# Shaping a minibinder against a nuclear transport factor 2 family protein

The target is a nuclear transport factor 2 family protein from a Xanthomonadales bacterium. Its site combines an acid-rich helical stretch, loops with many charged side chains, and a short piece of strand.

Target sequence: MIENHETKTAPKPRQEDVSSPDAIIKAMYETISGPAGKRNWYRERSLFLDGARLIPIGKRVHKESELEVLSLEEWIEDAEAYLAENDFYEIEIMRQMNRFGNLVQAFSTYEARNSPDGEPIARGINSIQLLFKDDRWWIVTIMWDNESKDNPIPEEFLPYLW

The binder is a 92-residue minibinder that faces this site with helices 1 and 3.

Starting sequence: SEVSLEYLVAKVRRYREDFDDKHAEVAERAAETGSPKLRALLESERETVAKAEALIAAAGDSDREALKIARRLLGRVLFQLSVALFRSDSDQ

All structures and binding outcomes here are computed predictions, with no affinity measurements behind them. Each variant carries mutations in the binder and is compared with the current lead, the best design up to that point.

## 1. p.Val3Arg/p.Lys11Tyr

With p.Val3Arg/p.Lys11Tyr, the binder is predicted to bind much more weakly, so the starting design remains the current lead. Binder Val3, in a loop, originally rests against target Glu74 and Glu77, while Lys11 on helix 1 forms salt bridges with target Glu68 and Asp78. The variant cannot be placed reliably on the target. A bulky, uncharged tyrosine may suit this spot poorly, but either mutation could be responsible.

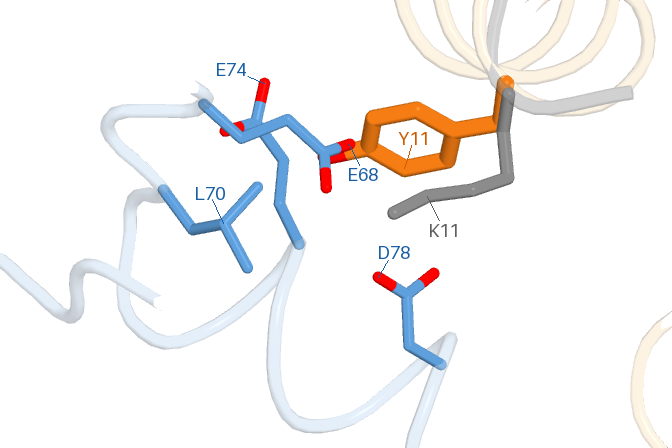
The p.Lys11Tyr mutation, overlaid on the earlier pose, has its old side chain in gray and its new one in orange, with target Glu68, Leu70, Glu74 and Asp78 in blue. In every panel, a dashed line is a polar contact in that particular model; the description keeps to bonds found in a majority of the models.

## 2. p.Arg71Lys/p.Phe86Trp

The helix 3 pair p.Arg71Lys/p.Phe86Trp is expected to help and is carried forward. Lys71 preserves the arginine's salt bridges to target Glu77 and Asp78 and adds a hydrogen bond to the Glu77 backbone. Trp86 covers target Pro120 through Arg123, as phenylalanine did, but also touches and hydrogen-bonds to target Glu147. Its larger ring and NH donor plausibly suit this partly polar surface, although the mutations' contributions cannot be separated.

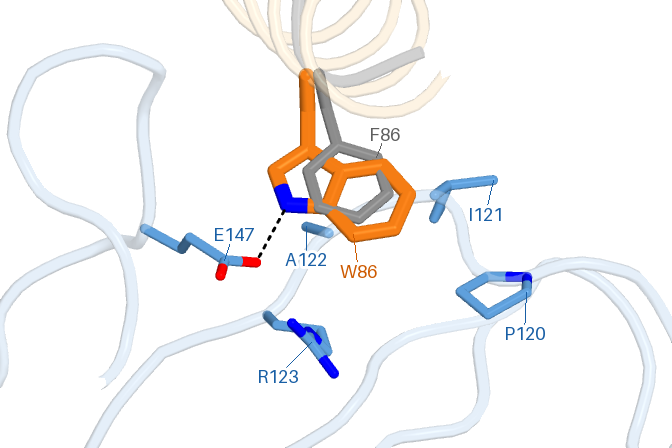
The p.Phe86Trp mutation is shown with target Pro120 through Arg123 and Glu147.

## 3. p.Ala10Arg/p.Asp18Glu

The predicted effect of p.Ala10Arg/p.Asp18Glu is positive, and both helix 1 mutations are kept. Ala10 had no lasting contact, and Arg10 only grazes target Glu74. Glu18 lies against target Arg60, where Asp18 made a salt bridge, and binder Asp21 now pairs with that arginine. Extra positive charge near an acidic surface may contribute, but the contacts give no clear explanation.

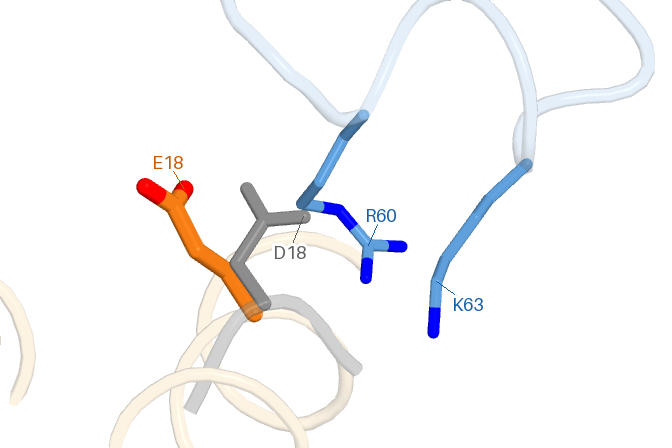
The p.Asp18Glu mutation appears beside target Arg60 and Lys63.

## 4. p.Tyr7Phe

On its own, p.Tyr7Phe is predicted to bind worse and is discarded. Tyr7, on helix 1, sits against target Leu70, Glu74 and Asp78 and hydrogen-bonds to Asp78. Phenylalanine retains only the Glu74 contact. Since these side chains differ by just a hydroxyl, that hydrogen bond probably also holds the ring in place.

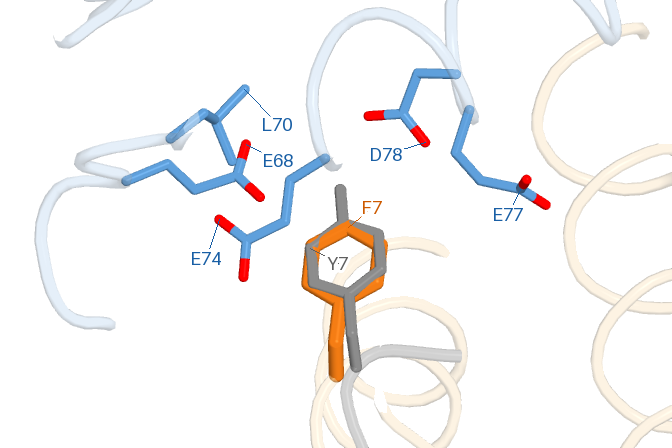
The p.Tyr7Phe mutation is drawn with target Glu68, Leu70, Glu74, Glu77 and Asp78.

## 5. p.Lys68Asn

The helix 3 mutation p.Lys68Asn is expected to hurt, and the current lead stands. Old and new side chains alike merely brush target Glu77, so direct contacts explain little. Elsewhere, binder Lys71 loses its packing against Glu77, and binder Arg76 its salt bridge to target Glu85. Lysine may supply longer-range attraction to this acidic region.

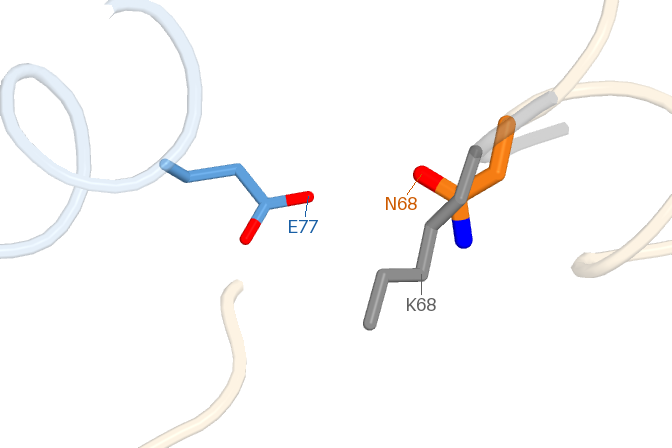
The p.Lys68Asn mutation is shown near target Glu77.

## 6. p.Val83Ala

The p.Val83Ala variant is predicted to bind more tightly and becomes the current lead. Val83, on helix 3, presses against target Ile121, which alanine scarcely reaches. Meanwhile, binder Trp86 regains packing against target Glu147, lost in variant 3, and binder Arg87 gains a hydrogen bond to the backbone of target Pro120. The smaller side chain may let its neighbours settle closer.

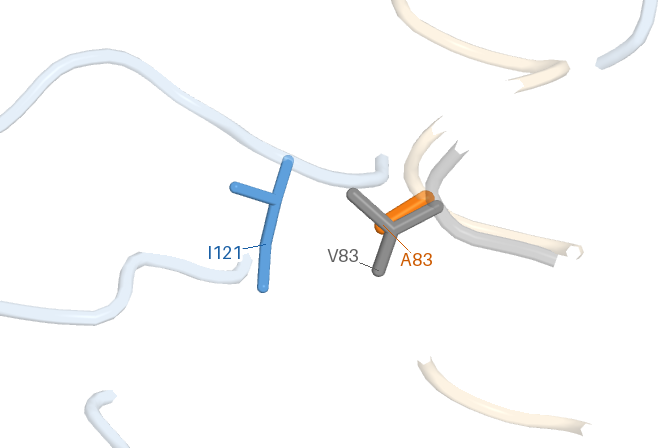
The p.Val83Ala mutation appears beside target Ile121.

## 7. p.Asp21Asn/p.Trp86Tyr

Together, p.Asp21Asn/p.Trp86Tyr are predicted to be damaging, and neither is kept. On helix 1, neutral Asn21 trades salt bridges with target Arg60 and Lys63 for a hydrogen bond to the backbone of target Val61. Tyr86 still covers target Pro120 through Arg123 and hydrogen-bonds to Arg123 and Glu147, but loses the packing against Glu147. The missing charge, the smaller ring or both could account for the result.

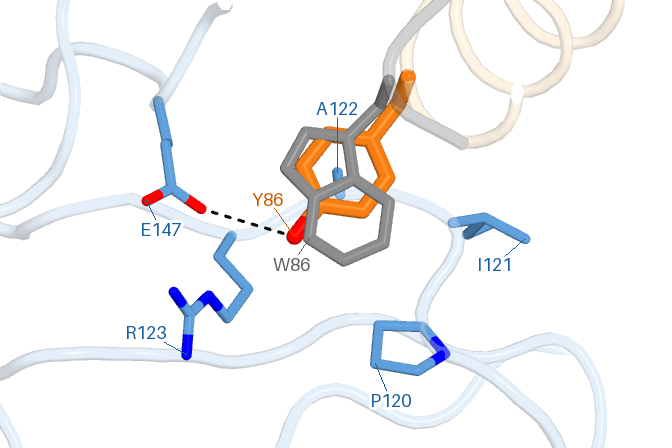
The p.Trp86Tyr mutation is drawn with target Pro120 through Arg123 and Glu147.

## 8. p.Lys11Ser/p.Tyr15Phe/p.Glu17Ser

The helix 1 combination p.Lys11Ser/p.Tyr15Phe/p.Glu17Ser is predicted to be advantageous and is carried forward. Ser11 gives up the salt bridges to target Glu68 and Asp78, while binder Arg10 takes up pairing with Glu68. Phe15 nestles against target Asp78, Ala81 and Tyr82, whereas Tyr15 only skimmed Asp78.

Glu17 paired with target Arg60 but also lay near the like-charged target Glu64. Ser17 instead hydrogen-bonds to target Lys63 and Glu66. Better ring packing and less repulsion are plausible reasons, though no mutation is isolated.

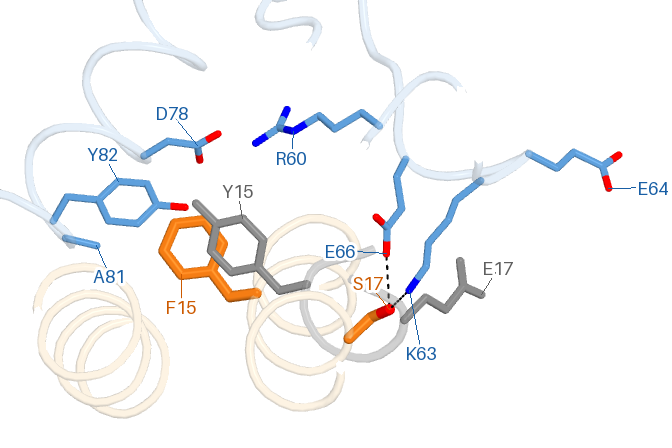
The p.Glu17Ser and p.Tyr15Phe mutations are shown with target Arg60, Lys63, Glu64, Glu66, Asp78, Ala81 and Tyr82.

## 9. p.Tyr7Asp/p.Ser82Asp

For p.Tyr7Asp/p.Ser82Asp, the predicted effect is strongly negative, and the current lead is retained. Tyr7's packing and its hydrogen bond to target Asp78 disappear, as does the faint contact between Ser82 on helix 3 and target Ile121. Neither aspartate finds a stable partner, and the binder shifts position. Asp7 is probably repelled by the target's acidic helix, although Asp82 may share the blame.

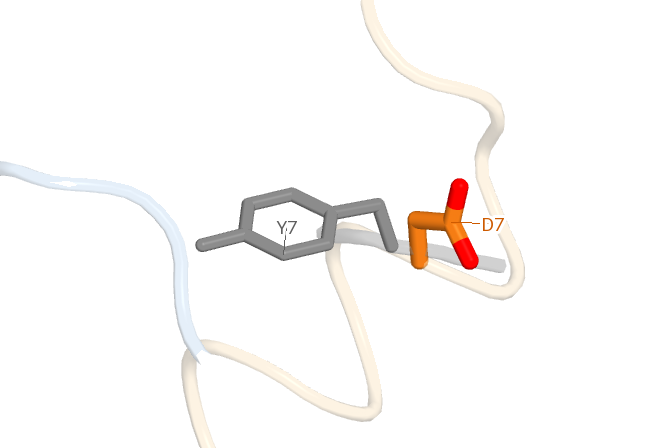
The p.Tyr7Asp mutation is shown with the old binder overlaid on the new pose and no target residue near enough to draw.

## 10. p.Tyr7Lys/p.Trp86Ser

The p.Tyr7Lys/p.Trp86Ser variant is predicted to bind far worse and is set aside. Lys7 touches target Glu74 but loses Leu70 and Asp78. Ser86 contacts target Ile121 and hydrogen-bonds to its backbone, giving up tryptophan's reach to Pro120, Ala122, Arg123 and Glu147. A complementary charge at position 7 apparently cannot make up for removing both aromatic side chains.

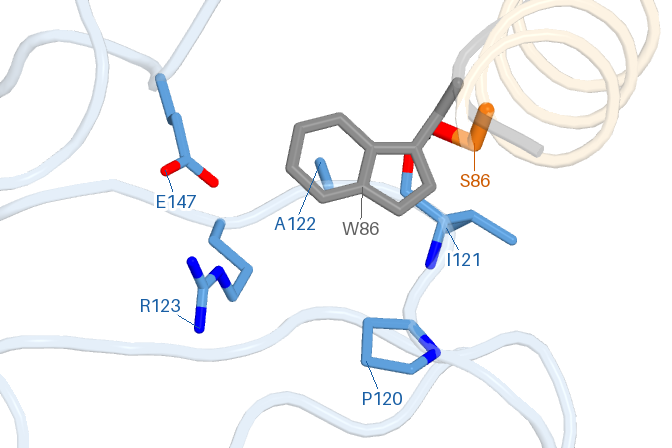
The p.Trp86Ser mutation appears with target Pro120 through Arg123 and Glu147.

## 11. p.Leu78Pro/p.Arg87Trp

On helix 3, p.Leu78Pro/p.Arg87Trp is expected to hurt and is not adopted. Binder Leu78 leans on target Tyr82, whereas proline makes no persistent contact and, lacking a backbone NH, may disturb the helix. Trp87 rests on target Glu119 but forfeits arginine's packing against target Ile121 and its hydrogen bonds to target Asn114 and the Glu119 backbone. Either change could matter.

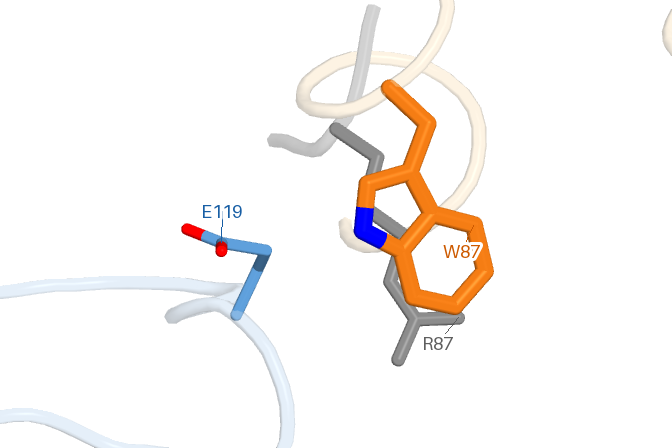
The p.Arg87Trp mutation is drawn beside target Glu119, with the old binder overlaid on the new pose.

## 12. p.Tyr7Asn/p.Phe79Leu

The pair p.Tyr7Asn/p.Phe79Leu is predicted to be severely damaging, leaving the current lead unchanged. Asn7 touches and hydrogen-bonds to target Glu74 but misses Leu70 and Asp78. On helix 3, Leu79 keeps target Asn86 and Phe88 and gains Tyr82, while losing Asn114 and Ile121. Both replacements seem too small to span the surfaces the rings covered, though their separate costs are unknown.

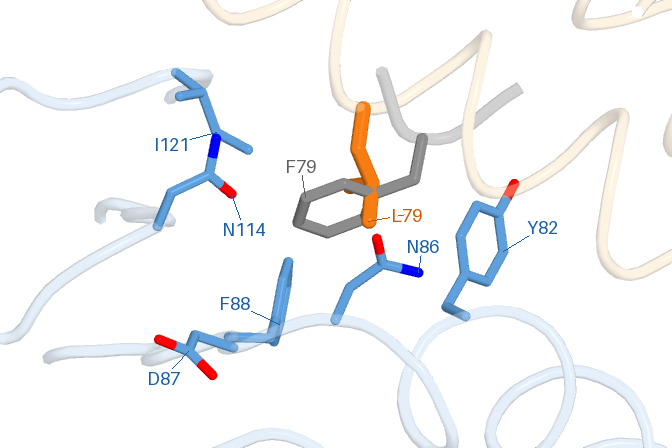
The p.Phe79Leu mutation is shown with target Tyr82, Asn86, Asp87, Phe88, Asn114 and Ile121.

## 13. p.Glu18Lys/p.Gln92Arg

The p.Glu18Lys/p.Gln92Arg combination is predicted to be tolerated, with essentially no change, so the current lead stays. In that lead, Glu18 pairs with target Arg60 and hydrogen-bonds to target Tyr82, but sits near the like-charged target Glu66. Lys18 simply lies against Arg60, which gains bonds to binder Ser17 and Asp21. At the binder's tail, Gln92 hardly reaches target Lys149, and Arg92 brings a like charge near it. Gains and losses may cancel.

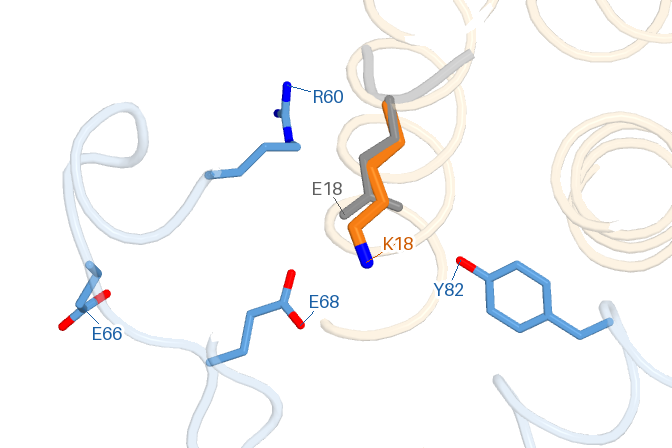
The p.Glu18Lys mutation appears with target Arg60, Glu66, Glu68 and Tyr82.

## 14. p.Arg10Lys/p.Lys71Val

With p.Arg10Lys/p.Lys71Val, the binder is predicted to bind much more weakly, and both mutations are dropped. Lys10 keeps the positive charge yet loses arginine's packing and salt bridge with target Glu68. Val71 just brushes target Ala81, abandoning Lys71's packing against target Glu77 and Asp78 and its salt bridge to Asp78. Reach and charge may both matter when pairing with these acids.

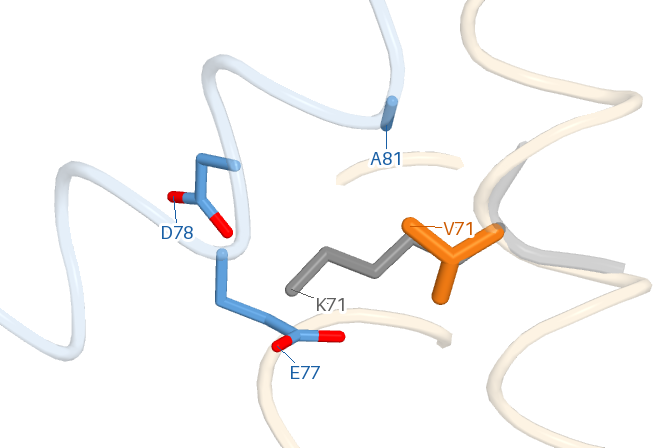
The p.Lys71Val mutation is drawn with target Glu77, Asp78 and Ala81.

## 15. p.Ser11Tyr/p.Arg14His/p.Ser17Glu

The predicted effect of p.Ser11Tyr/p.Arg14His/p.Ser17Glu is strongly negative, and the current lead holds. Beforehand, Ser11 grazes target Asp78, Arg14 on the same helix forms salt bridges with target Glu68 and Asp78, and Ser17 hydrogen-bonds to target Lys63 and Glu66. No trustworthy arrangement emerges for the variant, so its contacts are unknown. Histidine, shorter and mostly neutral, is unlikely to replace arginine's pairing. Tyr11 also occurs in variant 1, which makes it suspect, but it is never tested alone.

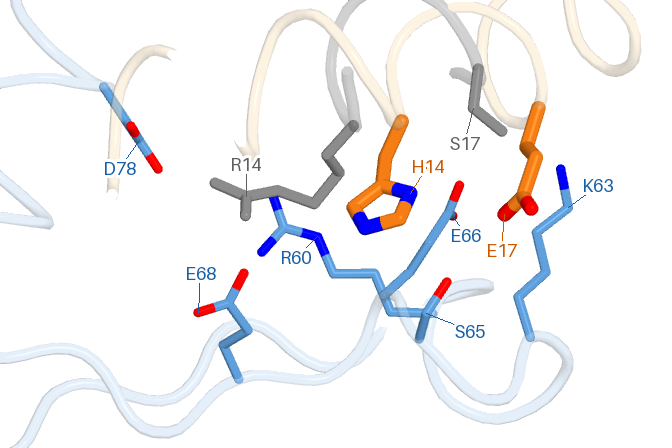
The p.Arg14His and p.Ser17Glu mutations are overlaid on the earlier pose, with target Arg60, Lys63, Ser65, Glu66, Glu68 and Asp78.

## The resulting design and what the target favors

Variant 8 is the overall best and is predicted to bind far better than the start. It carries p.Ala10Arg/p.Lys11Ser/p.Tyr15Phe/p.Glu17Ser/p.Asp18Glu/p.Arg71Lys/p.Val83Ala/p.Phe86Trp.

Final sequence: SEVSLEYLVRSVRRFRSEFDDKHAEVAERAAETGSPKLRALLESERETVAKAEALIAAAGDSDREALKIAKRLLGRVLFQLSAALWRSDSDQ

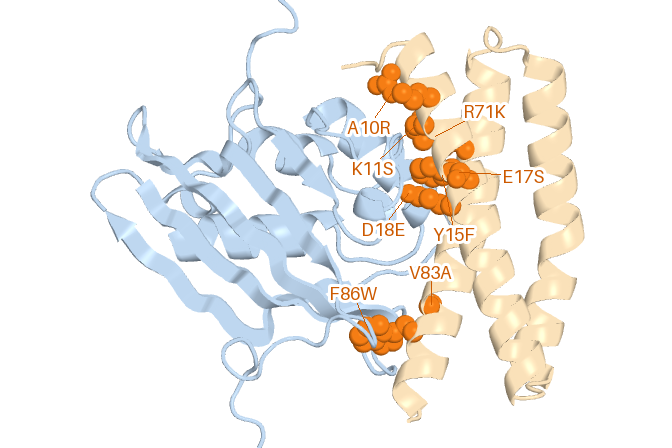
The final complex shows the target in pale blue and the binder in pale orange, with side chains that differ from the start as orange spheres.

The predictions favor aromatic anchors on both binder helices. Tyr7 has the clearest support, with its hydroxyl bonded to target Asp78. Combined mutations also point to Phe15 against the target's acidic helix, Phe79 against target Phe88 and Ile121, and Trp86 across the strand and target Glu147.

Around these anchors, the predictions favor long, positive side chains facing target Glu68, Glu77 and Asp78: binder Arg10, Arg14, Lys71 and even the peripheral Lys68. Binder Asp21 and Glu25 complement target Lys63 and Lys59, while position 18 appears more forgiving. Small residues suit binder position 83 and probably 11 and 17.

The predictions argue against replacing binder Tyr7 or removing the charge at 68. Less certainly, because these mutations came with others, they disfavor a bulky ring at 11, loss of charge at 14, 21 or 71, smaller side chains at 79 or 86, and proline within helix 3.